User: The target is a RelE/ParE family toxin from a type II toxin-antitoxin system, or possibly one domain of it. Its sequence is: MQQRDWLPISILFSDEFRKCLKHLVKKNSKIKADVQPIIDELQTGHFTGDRIPDVGHQVYKVRIKNSSSEKGKRSGYRLIYYVKDFQTVILLTLYSKSDQPDISTAQIKQIIRENEG

The starting antibody Fv is: VH: QVQLVQSGAEVKKPGSSVKVSCKASGGTSDNYIDSWVRQAPGQGLEWMGGIFSLIDRTNYAQKFQGRVTITADESTSTAYMELSSLRSEDTAVYYCARADYGRNEDYTWNGYKLDIWGQGTTVTVSS VL: QSALTQPASVSASPGQSITISCTGTSSDVGGFNYVSWYQQHPGKAPKLLIFDVSKRASGVSHRFSGSKSGNTASLTISGLQAEDEADYYCSSSIGRGVLVFGTGTKVTVL

Predicted starting complex, target first:
Amino acid sequence: MQQRDWLPISILFSDEFRKCLKHLVKKNSKIKADVQPIIDELQTGHFTGDRIPDVGHQVYKVRIKNSSSEKGKRSGYRLIYYVKDFQTVILLTLYSKSDQPDISTAQIKQIIRENEG
Amino acid sequence: QVQLVQSGAEVKKPGSSVKVSCKASGGTSDNYIDSWVRQAPGQGLEWMGGIFSLIDRTNYAQKFQGRVTITADESTSTAYMELSSLRSEDTAVYYCARADYGRNEDYTWNGYKLDIWGQGTTVTVSS
Amino acid sequence: QSALTQPASVSASPGQSITISCTGTSSDVGGFNYVSWYQQHPGKAPKLLIFDVSKRASGVSHRFSGSKSGNTASLTISGLQAEDEADYYCSSSIGRGVLVFGTGTKVTVL
Repeated sequence: MQQRDWLPISILFSDEFRKCLKHLVKKNSKIKADVQPIIDELQTGHFTGDRIPDVGHQVYKVRIKNSSSEKGKRSGYRLIYYVKDFQTVILLTLYSKSDQPDISTAQIKQIIRENEG
Repeated sequence: QVQLVQSGAEVKKPGSSVKVSCKASGGTSDNYIDSWVRQAPGQGLEWMGGIFSLIDRTNYAQKFQGRVTITADESTSTAYMELSSLRSEDTAVYYCARADYGRNEDYTWNGYKLDIWGQGTTVTVSS
Repeated sequence: QSALTQPASVSASPGQSITISCTGTSSDVGGFNYVSWYQQHPGKAPKLLIFDVSKRASGVSHRFSGSKSGNTASLTISGLQAEDEADYYCSSSIGRGVLVFGTGTKVTVL
């Protein structure tokens, strides 16, 4: 009986996440490097950040430091991700705290629907 | 259809560095990984490394770790491979190749299918 | 990481079938379903034939098929034709975003 070992956790990038990342890169290209530690952590199954309740899904918000602001004048970024199942994580959106103070459950639900639909 | 066009042939001395470019045209996807593969005269293919340019994530073959640097510039749709401390054994044709995944397709980070290839760049290392 | 093992050469007459083996370990060919096959004519860049063990790339003849058993993947070329004379390479993921090529097989059409 041949069984495959478990695959590493898959990280999917939603259309909204890609769009947000591309816009933020225009302002600060270091954001690409700043998201990588979170992706590494998620791939090992360590679901860091704060759980967002009342979305109907396992969704987290995690802070990403803005390493391009050595002078401490900028808020970091927030990354929202969705643990779809035991092998799949979907990055839903990314925003600068200075541009957007928080994200609503309605917005998160909409992003999930668009990614699945 | 995506096309990859590489920079021209180079002749280098031992101990120097070479930087090869790979410009993409015709694609609209941002879900791709660009790899660099070399082939010495009369020899087989050898994967050197790759980059997921959406987030600038790189992976390198252990043999080249410390000597190769792969980067990408999305504003010009160009990937780069720089190989340092050149020696005669580095004489080869260097290819860029793209694994292009459809929008919203699951990529596994492990499932490279190199379906688009550049024309190759000959690098000759001689004294 | 060692290259995957392929026979150095295989030859057959037009119309015959050949099979090229690609042997790795449980950490690559045996551990993942991400085996690809490439065809390379002299002086040209490689061309993808098969990916994910058995899926044909767009536009590739149904004469090419791929399979895997244990730590060995296989490419079969049926109905061998003159233009199939080329070098053939397998590749496999070895995890963590890294892949490895096989040693290559020269196919000669007699």

Where is the site?

Advisor: It spans the target strand from S10 to F13, nearby loops, and helical stretches carrying R18, K22, K32 and D40. Numbering runs sequentially along each chain, without an antibody scheme. All structures and binding effects here are computed rather than measured, so they may be mistaken.

User: The first candidate changes heavy R to Y at position 103 and N to T at 110. What happens?

Advisor: Predicted affinity is much lower, and no reliable pose emerges. Heavy R103 forms a salt bridge with target D15, which tyrosine cannot replace, while heavy N110 only grazes target P8. The lost charge may matter, but the mutations are not separated.

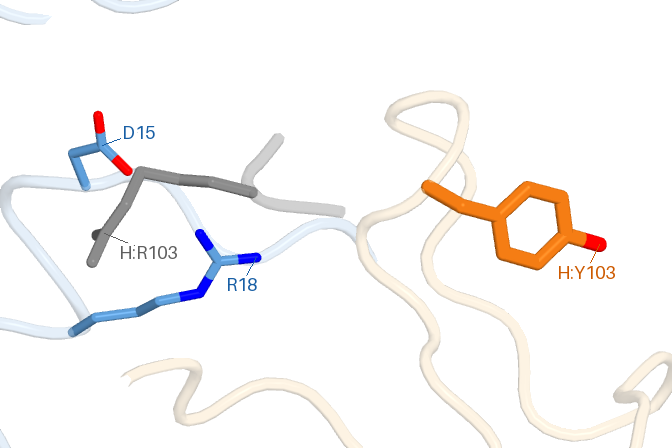
Heavy R to Y at 103, laid onto the earlier pose near target D15 and R18, with the old side chain gray, the new one orange and target residues blue. Dashes in these pictures mark polar contacts in a single prediction; the text counts only contacts that most of the models share.

User: What about heavy I to F at 55, D to S at 106 and W to R at 109, with light R to L at 96?

Advisor: Predicted affinity falls sharply, leaving the pose uncertain. Originally, heavy I55 sits against target F13 and V35, and heavy D106 against target S10 and L12. Heavy W109 and light R96 make little or no contact. Phenylalanine might crowd position 55, though any of the mutations could be responsible.

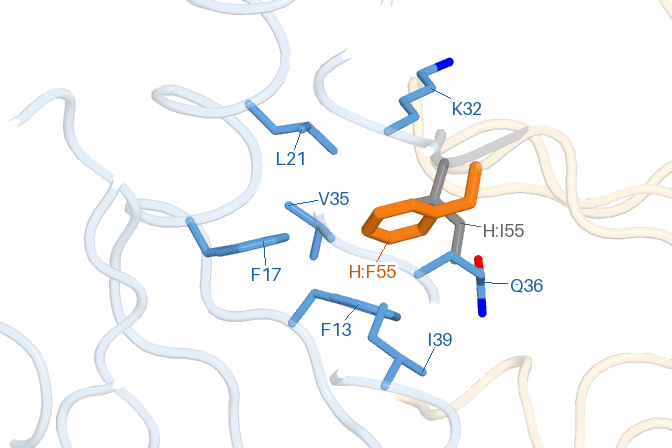
Heavy I to F at 55, among target F13, L21, V35 and Q36.

User: And heavy R to N at 57 with W to H at 109?

Advisor: This pair has far lower predicted affinity and no dependable pose. Heavy R57 lies against target Q36 and pairs with target D40. Short, neutral asparagine cannot form that salt bridge, a likelier cause than losing the faint contact of heavy W109 with target Q43.

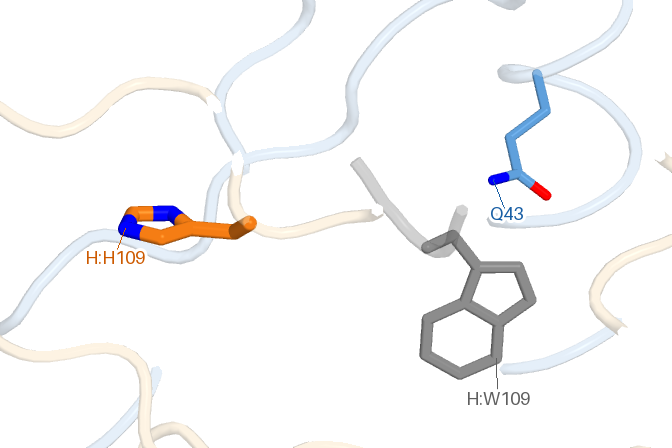
Heavy W to H at 109, laid onto the earlier pose beside target Q43.

User: How does heavy L to I at 54 fare with R to S at 103?

Advisor: Predicted affinity is again much lower, and the antibody cannot be placed with confidence. Heavy L54 nestles among target F13, R18 and L21. Isoleucine branches closer to the backbone and may fit poorly, but serine also removes the charge facing target D15.

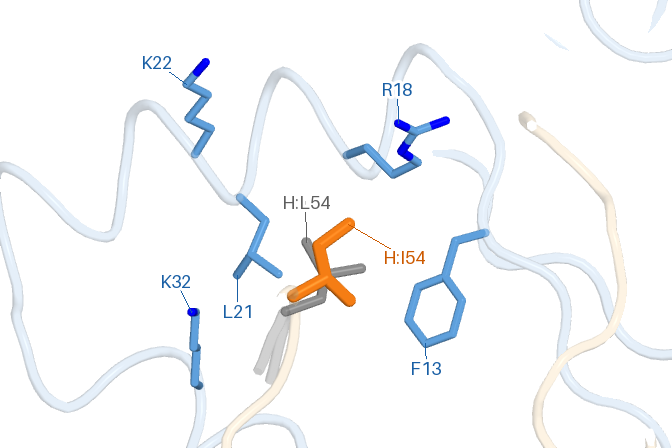
Heavy L to I at 54, near target F13, R18 and L21.

User: Suppose heavy R goes to K at 103, E to T at 105 and T to N at 108, and light G to D at 97?

Advisor: Predicted affinity is higher, making this the best design so far, with all four carried forward. Heavy K103 keeps the salt bridge to target D15 without the arginine's close approach to target R18, perhaps easing repulsion. Heavy 105 and 108 still only brush target L12 and S10, and light 97 has no lasting contact. No single mutation can take the credit.

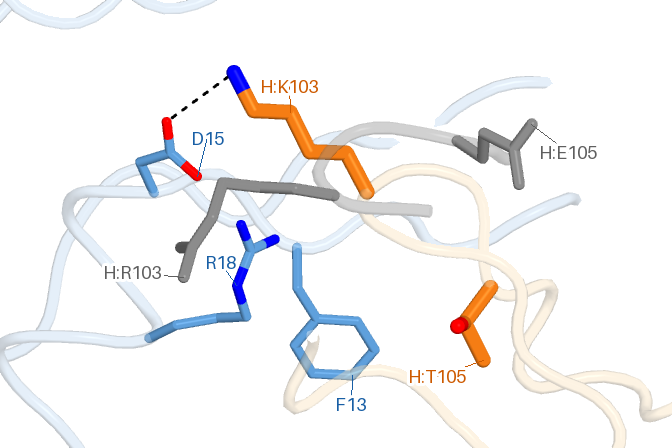
Heavy R to K at 103 and E to T at 105, near target F13, D15 and R18.

User: What does heavy D to L at 30 do?

Advisor: It lowers predicted affinity greatly, and no trustworthy pose remains. Heavy D30, in the first CDR, forms salt bridges with target R18 and K22. Leucine is similar in shape but uncharged, suggesting that this positive patch needs an acidic partner.

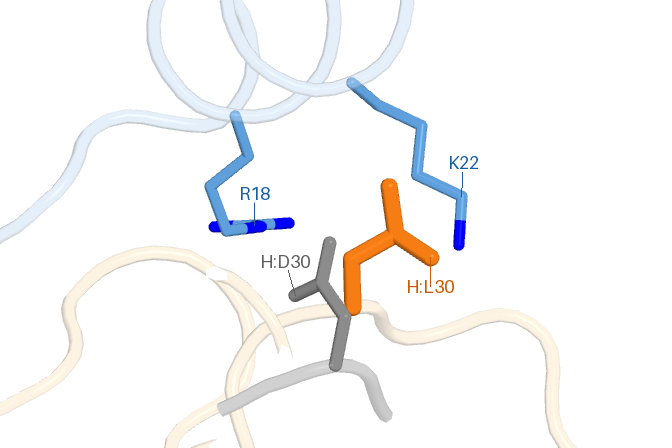
Heavy D to L at 30, facing target R18 and K22.

User: And heavy R to H at 57 with Y to E at 107?

Advisor: Predicted affinity is lower. The antibody adopts a different pose, with heavy H57 against target I11, F13, I39 and Q43 but no salt bridge to target D40. Heavy 107 goes from grazing target I11 to grazing target D15. The new packing may not repay the lost charge pair, though either mutation could contribute.

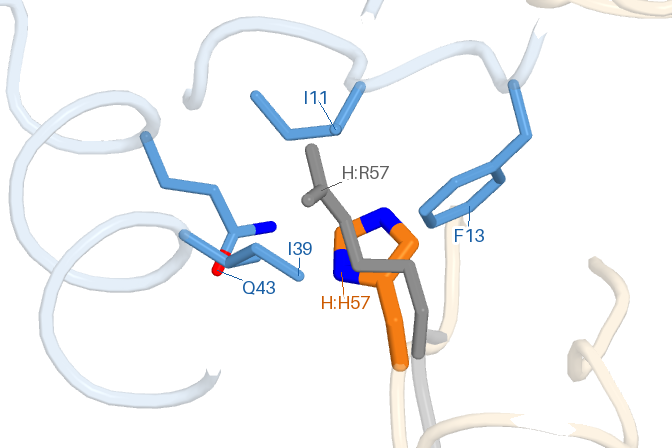
Heavy R to H at 57, with the old binder laid onto the new pose near target I11, F13, I39 and Q43.

User: What about heavy D to S at 106 with light G to Y at 31?

Advisor: With these, predicted affinity rises, and both join the best design so far. Neither old residue has a steady contact. Light Y31 now rests on target L7 and P8, hydrogen bonds to the P8 backbone, and uses its own backbone to bond with target Q87. Heavy S106 just brushes target L12 and F13. The pose shifts, and light D97 gains a hydrogen bond to target Q43. The tyrosine's added surface plausibly helps, although it is not tested alone.

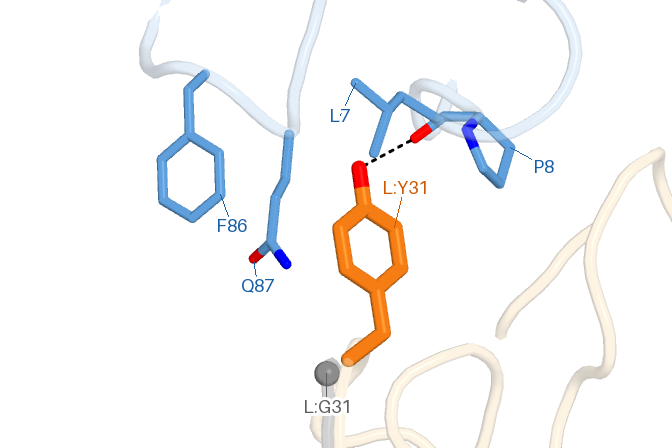
Light G to Y at 31, with the old binder laid onto the new pose near target L7, P8 and Q87.

User: How about heavy F to S at 52?

Advisor: That candidate has lower predicted affinity. Heavy F52 lies against target F13, whereas serine makes no stable contact. Heavy L54 picks up packing on that ring, but apparently cannot replace the aromatic partner.

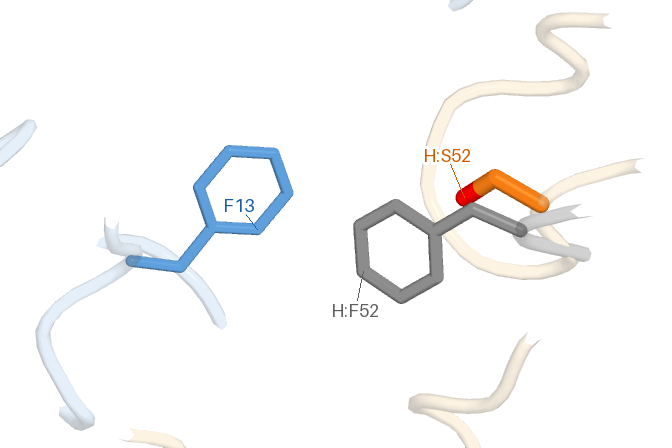
Heavy F to S at 52, beside target F13.

User: And heavy I to T at 55?

Advisor: Predicted affinity drops steeply. Heavy I55 now packs against target F13 and L21, with a backbone hydrogen bond to target Q36. Threonine touches and hydrogen bonds to Q36 but leaves both hydrophobic residues, and the pose shifts. A polar contact seems a poor exchange for that packing.

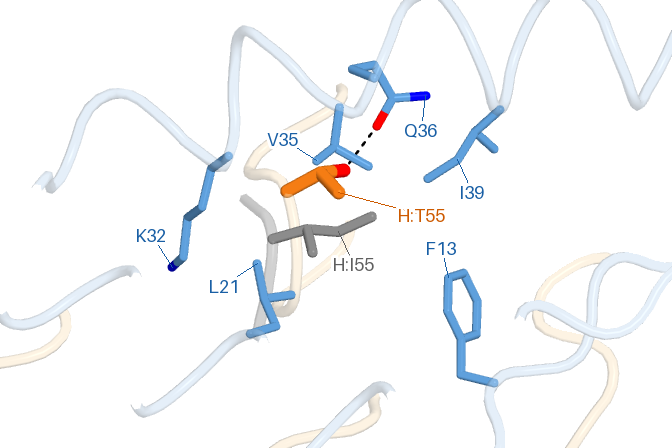
Heavy I to T at 55, near target F13, L21 and Q36.

User: What if heavy R becomes L at 57?

Advisor: Predicted affinity is far lower. Heavy R57 hydrogen bonds to target Q36 and Q43, lies along I39 and forms a salt bridge with D40. Leucine merely leans on target Q36. Like the asparagine and histidine candidates, this points to a need for arginine's reach and charge.

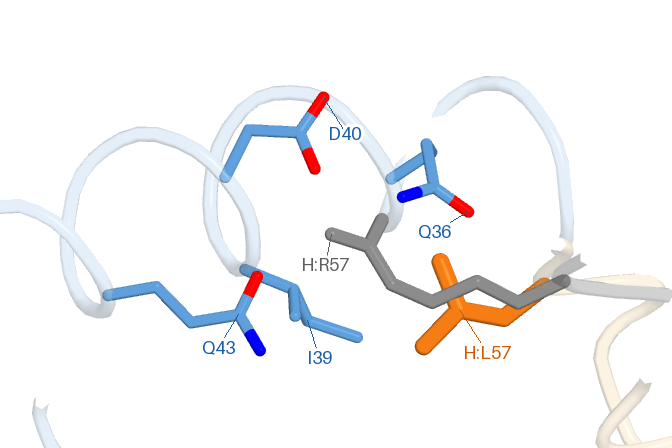
Heavy R to L at 57, near target Q36, I39, D40 and Q43.

User: What about heavy D to F at 56 with S to Y at 106?

Advisor: Together they give much lower predicted affinity. Heavy D56 has a salt bridge with target K32, which phenylalanine hardly touches. Heavy Y106 reaches target L12, S14, I90 and N115, well beyond serine's light contact. The lost bridge may outweigh that packing, or the tyrosine may itself fit badly.

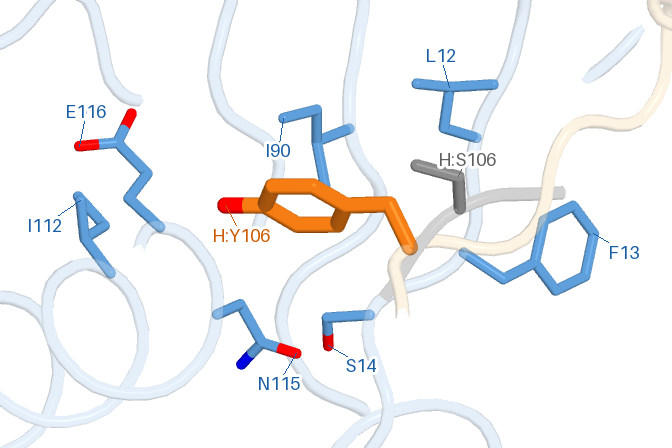
Heavy S to Y at 106, among target L12, S14, I90 and N115.

User: And heavy I to V at 55?

Advisor: Predicted affinity is much lower, with no convincing pose. Valine is hydrophobic but one carbon shorter, and may fall short of target F13 and L21. Alongside the threonine and phenylalanine candidates, this suggests that size matters here as well as polarity.

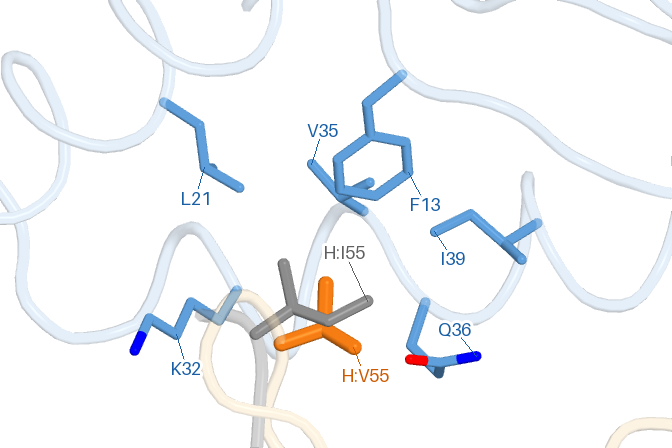
Heavy I to V at 55, near target F13, L21 and V35.

User: What happens with heavy Y to V at 107?

Advisor: Predicted affinity is higher, and the mutation is kept. Tyrosine only skims target L12, while valine packs against target R18 and forms a backbone-to-backbone hydrogen bond with target F13. Heavy N31 and N108 gain hydrogen bonds to target R18 and S10, respectively. Valine favors extended backbones, so it may help the third heavy CDR lie along the target strand.

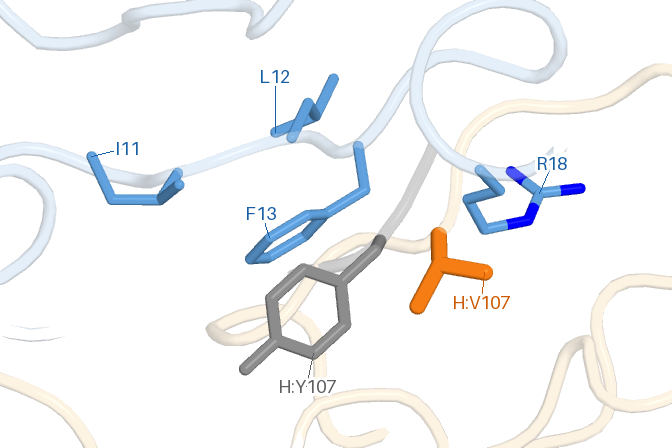
Heavy Y to V at 107, near target L12, F13 and R18.

User: Which design is best overall?

Advisor: That last candidate, with a confidently modelled interface and far higher predicted affinity than the start. It carries heavy K103, T105, S106, V107 and N108, plus light Y31 and D97: VH: QVQLVQSGAEVKKPGSSVKVSCKASGGTSDNYIDSWVRQAPGQGLEWMGGIFSLIDRTNYAQKFQGRVTITADESTSTAYMELSSLRSEDTAVYYCARADYGKNTSVNWNGYKLDIWGQGTTVTVSS VL: QSALTQPASVSASPGQSITISCTGTSSDVGYFNYVSWYQQHPGKAPKLLIFDVSKRASGVSHRFSGSKSGNTASLTISGLQAEDEADYYCSSSIGRDVLVFGTGTKVTVL

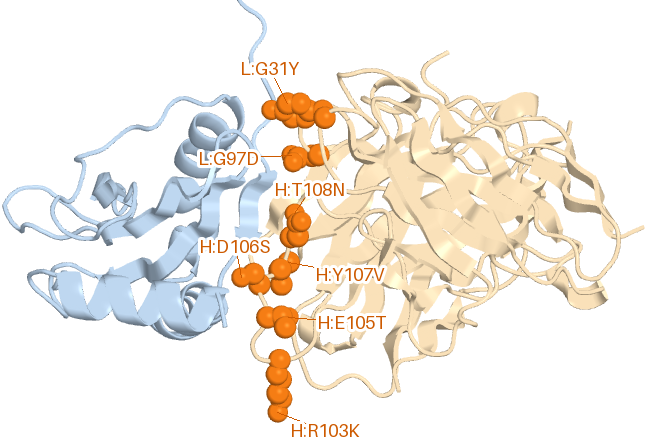
The final complex, with the target pale blue, the binder pale orange and side chains differing from the start as orange spheres.

User: So what does this target want from a binder?

Advisor: The predictions favor a hydrophobic core of heavy F52, L54 and I55 over target F13 and L21, with matched charges around it: heavy D30 for target K22, heavy D56 for target K32, and heavy R57 for target D40. They also favor valine at heavy 107, with its backbone and that of heavy W109 bonded to the target strand. With evidence only from combined mutations, they lean toward lysine at heavy 103, serine at heavy 106, and tyrosine at light 31 over target L7 and P8.

They argue against removing those charges, shrinking heavy 52, or making heavy 55 smaller or more polar. Extra packing does not rescue the candidates that also give up a salt bridge.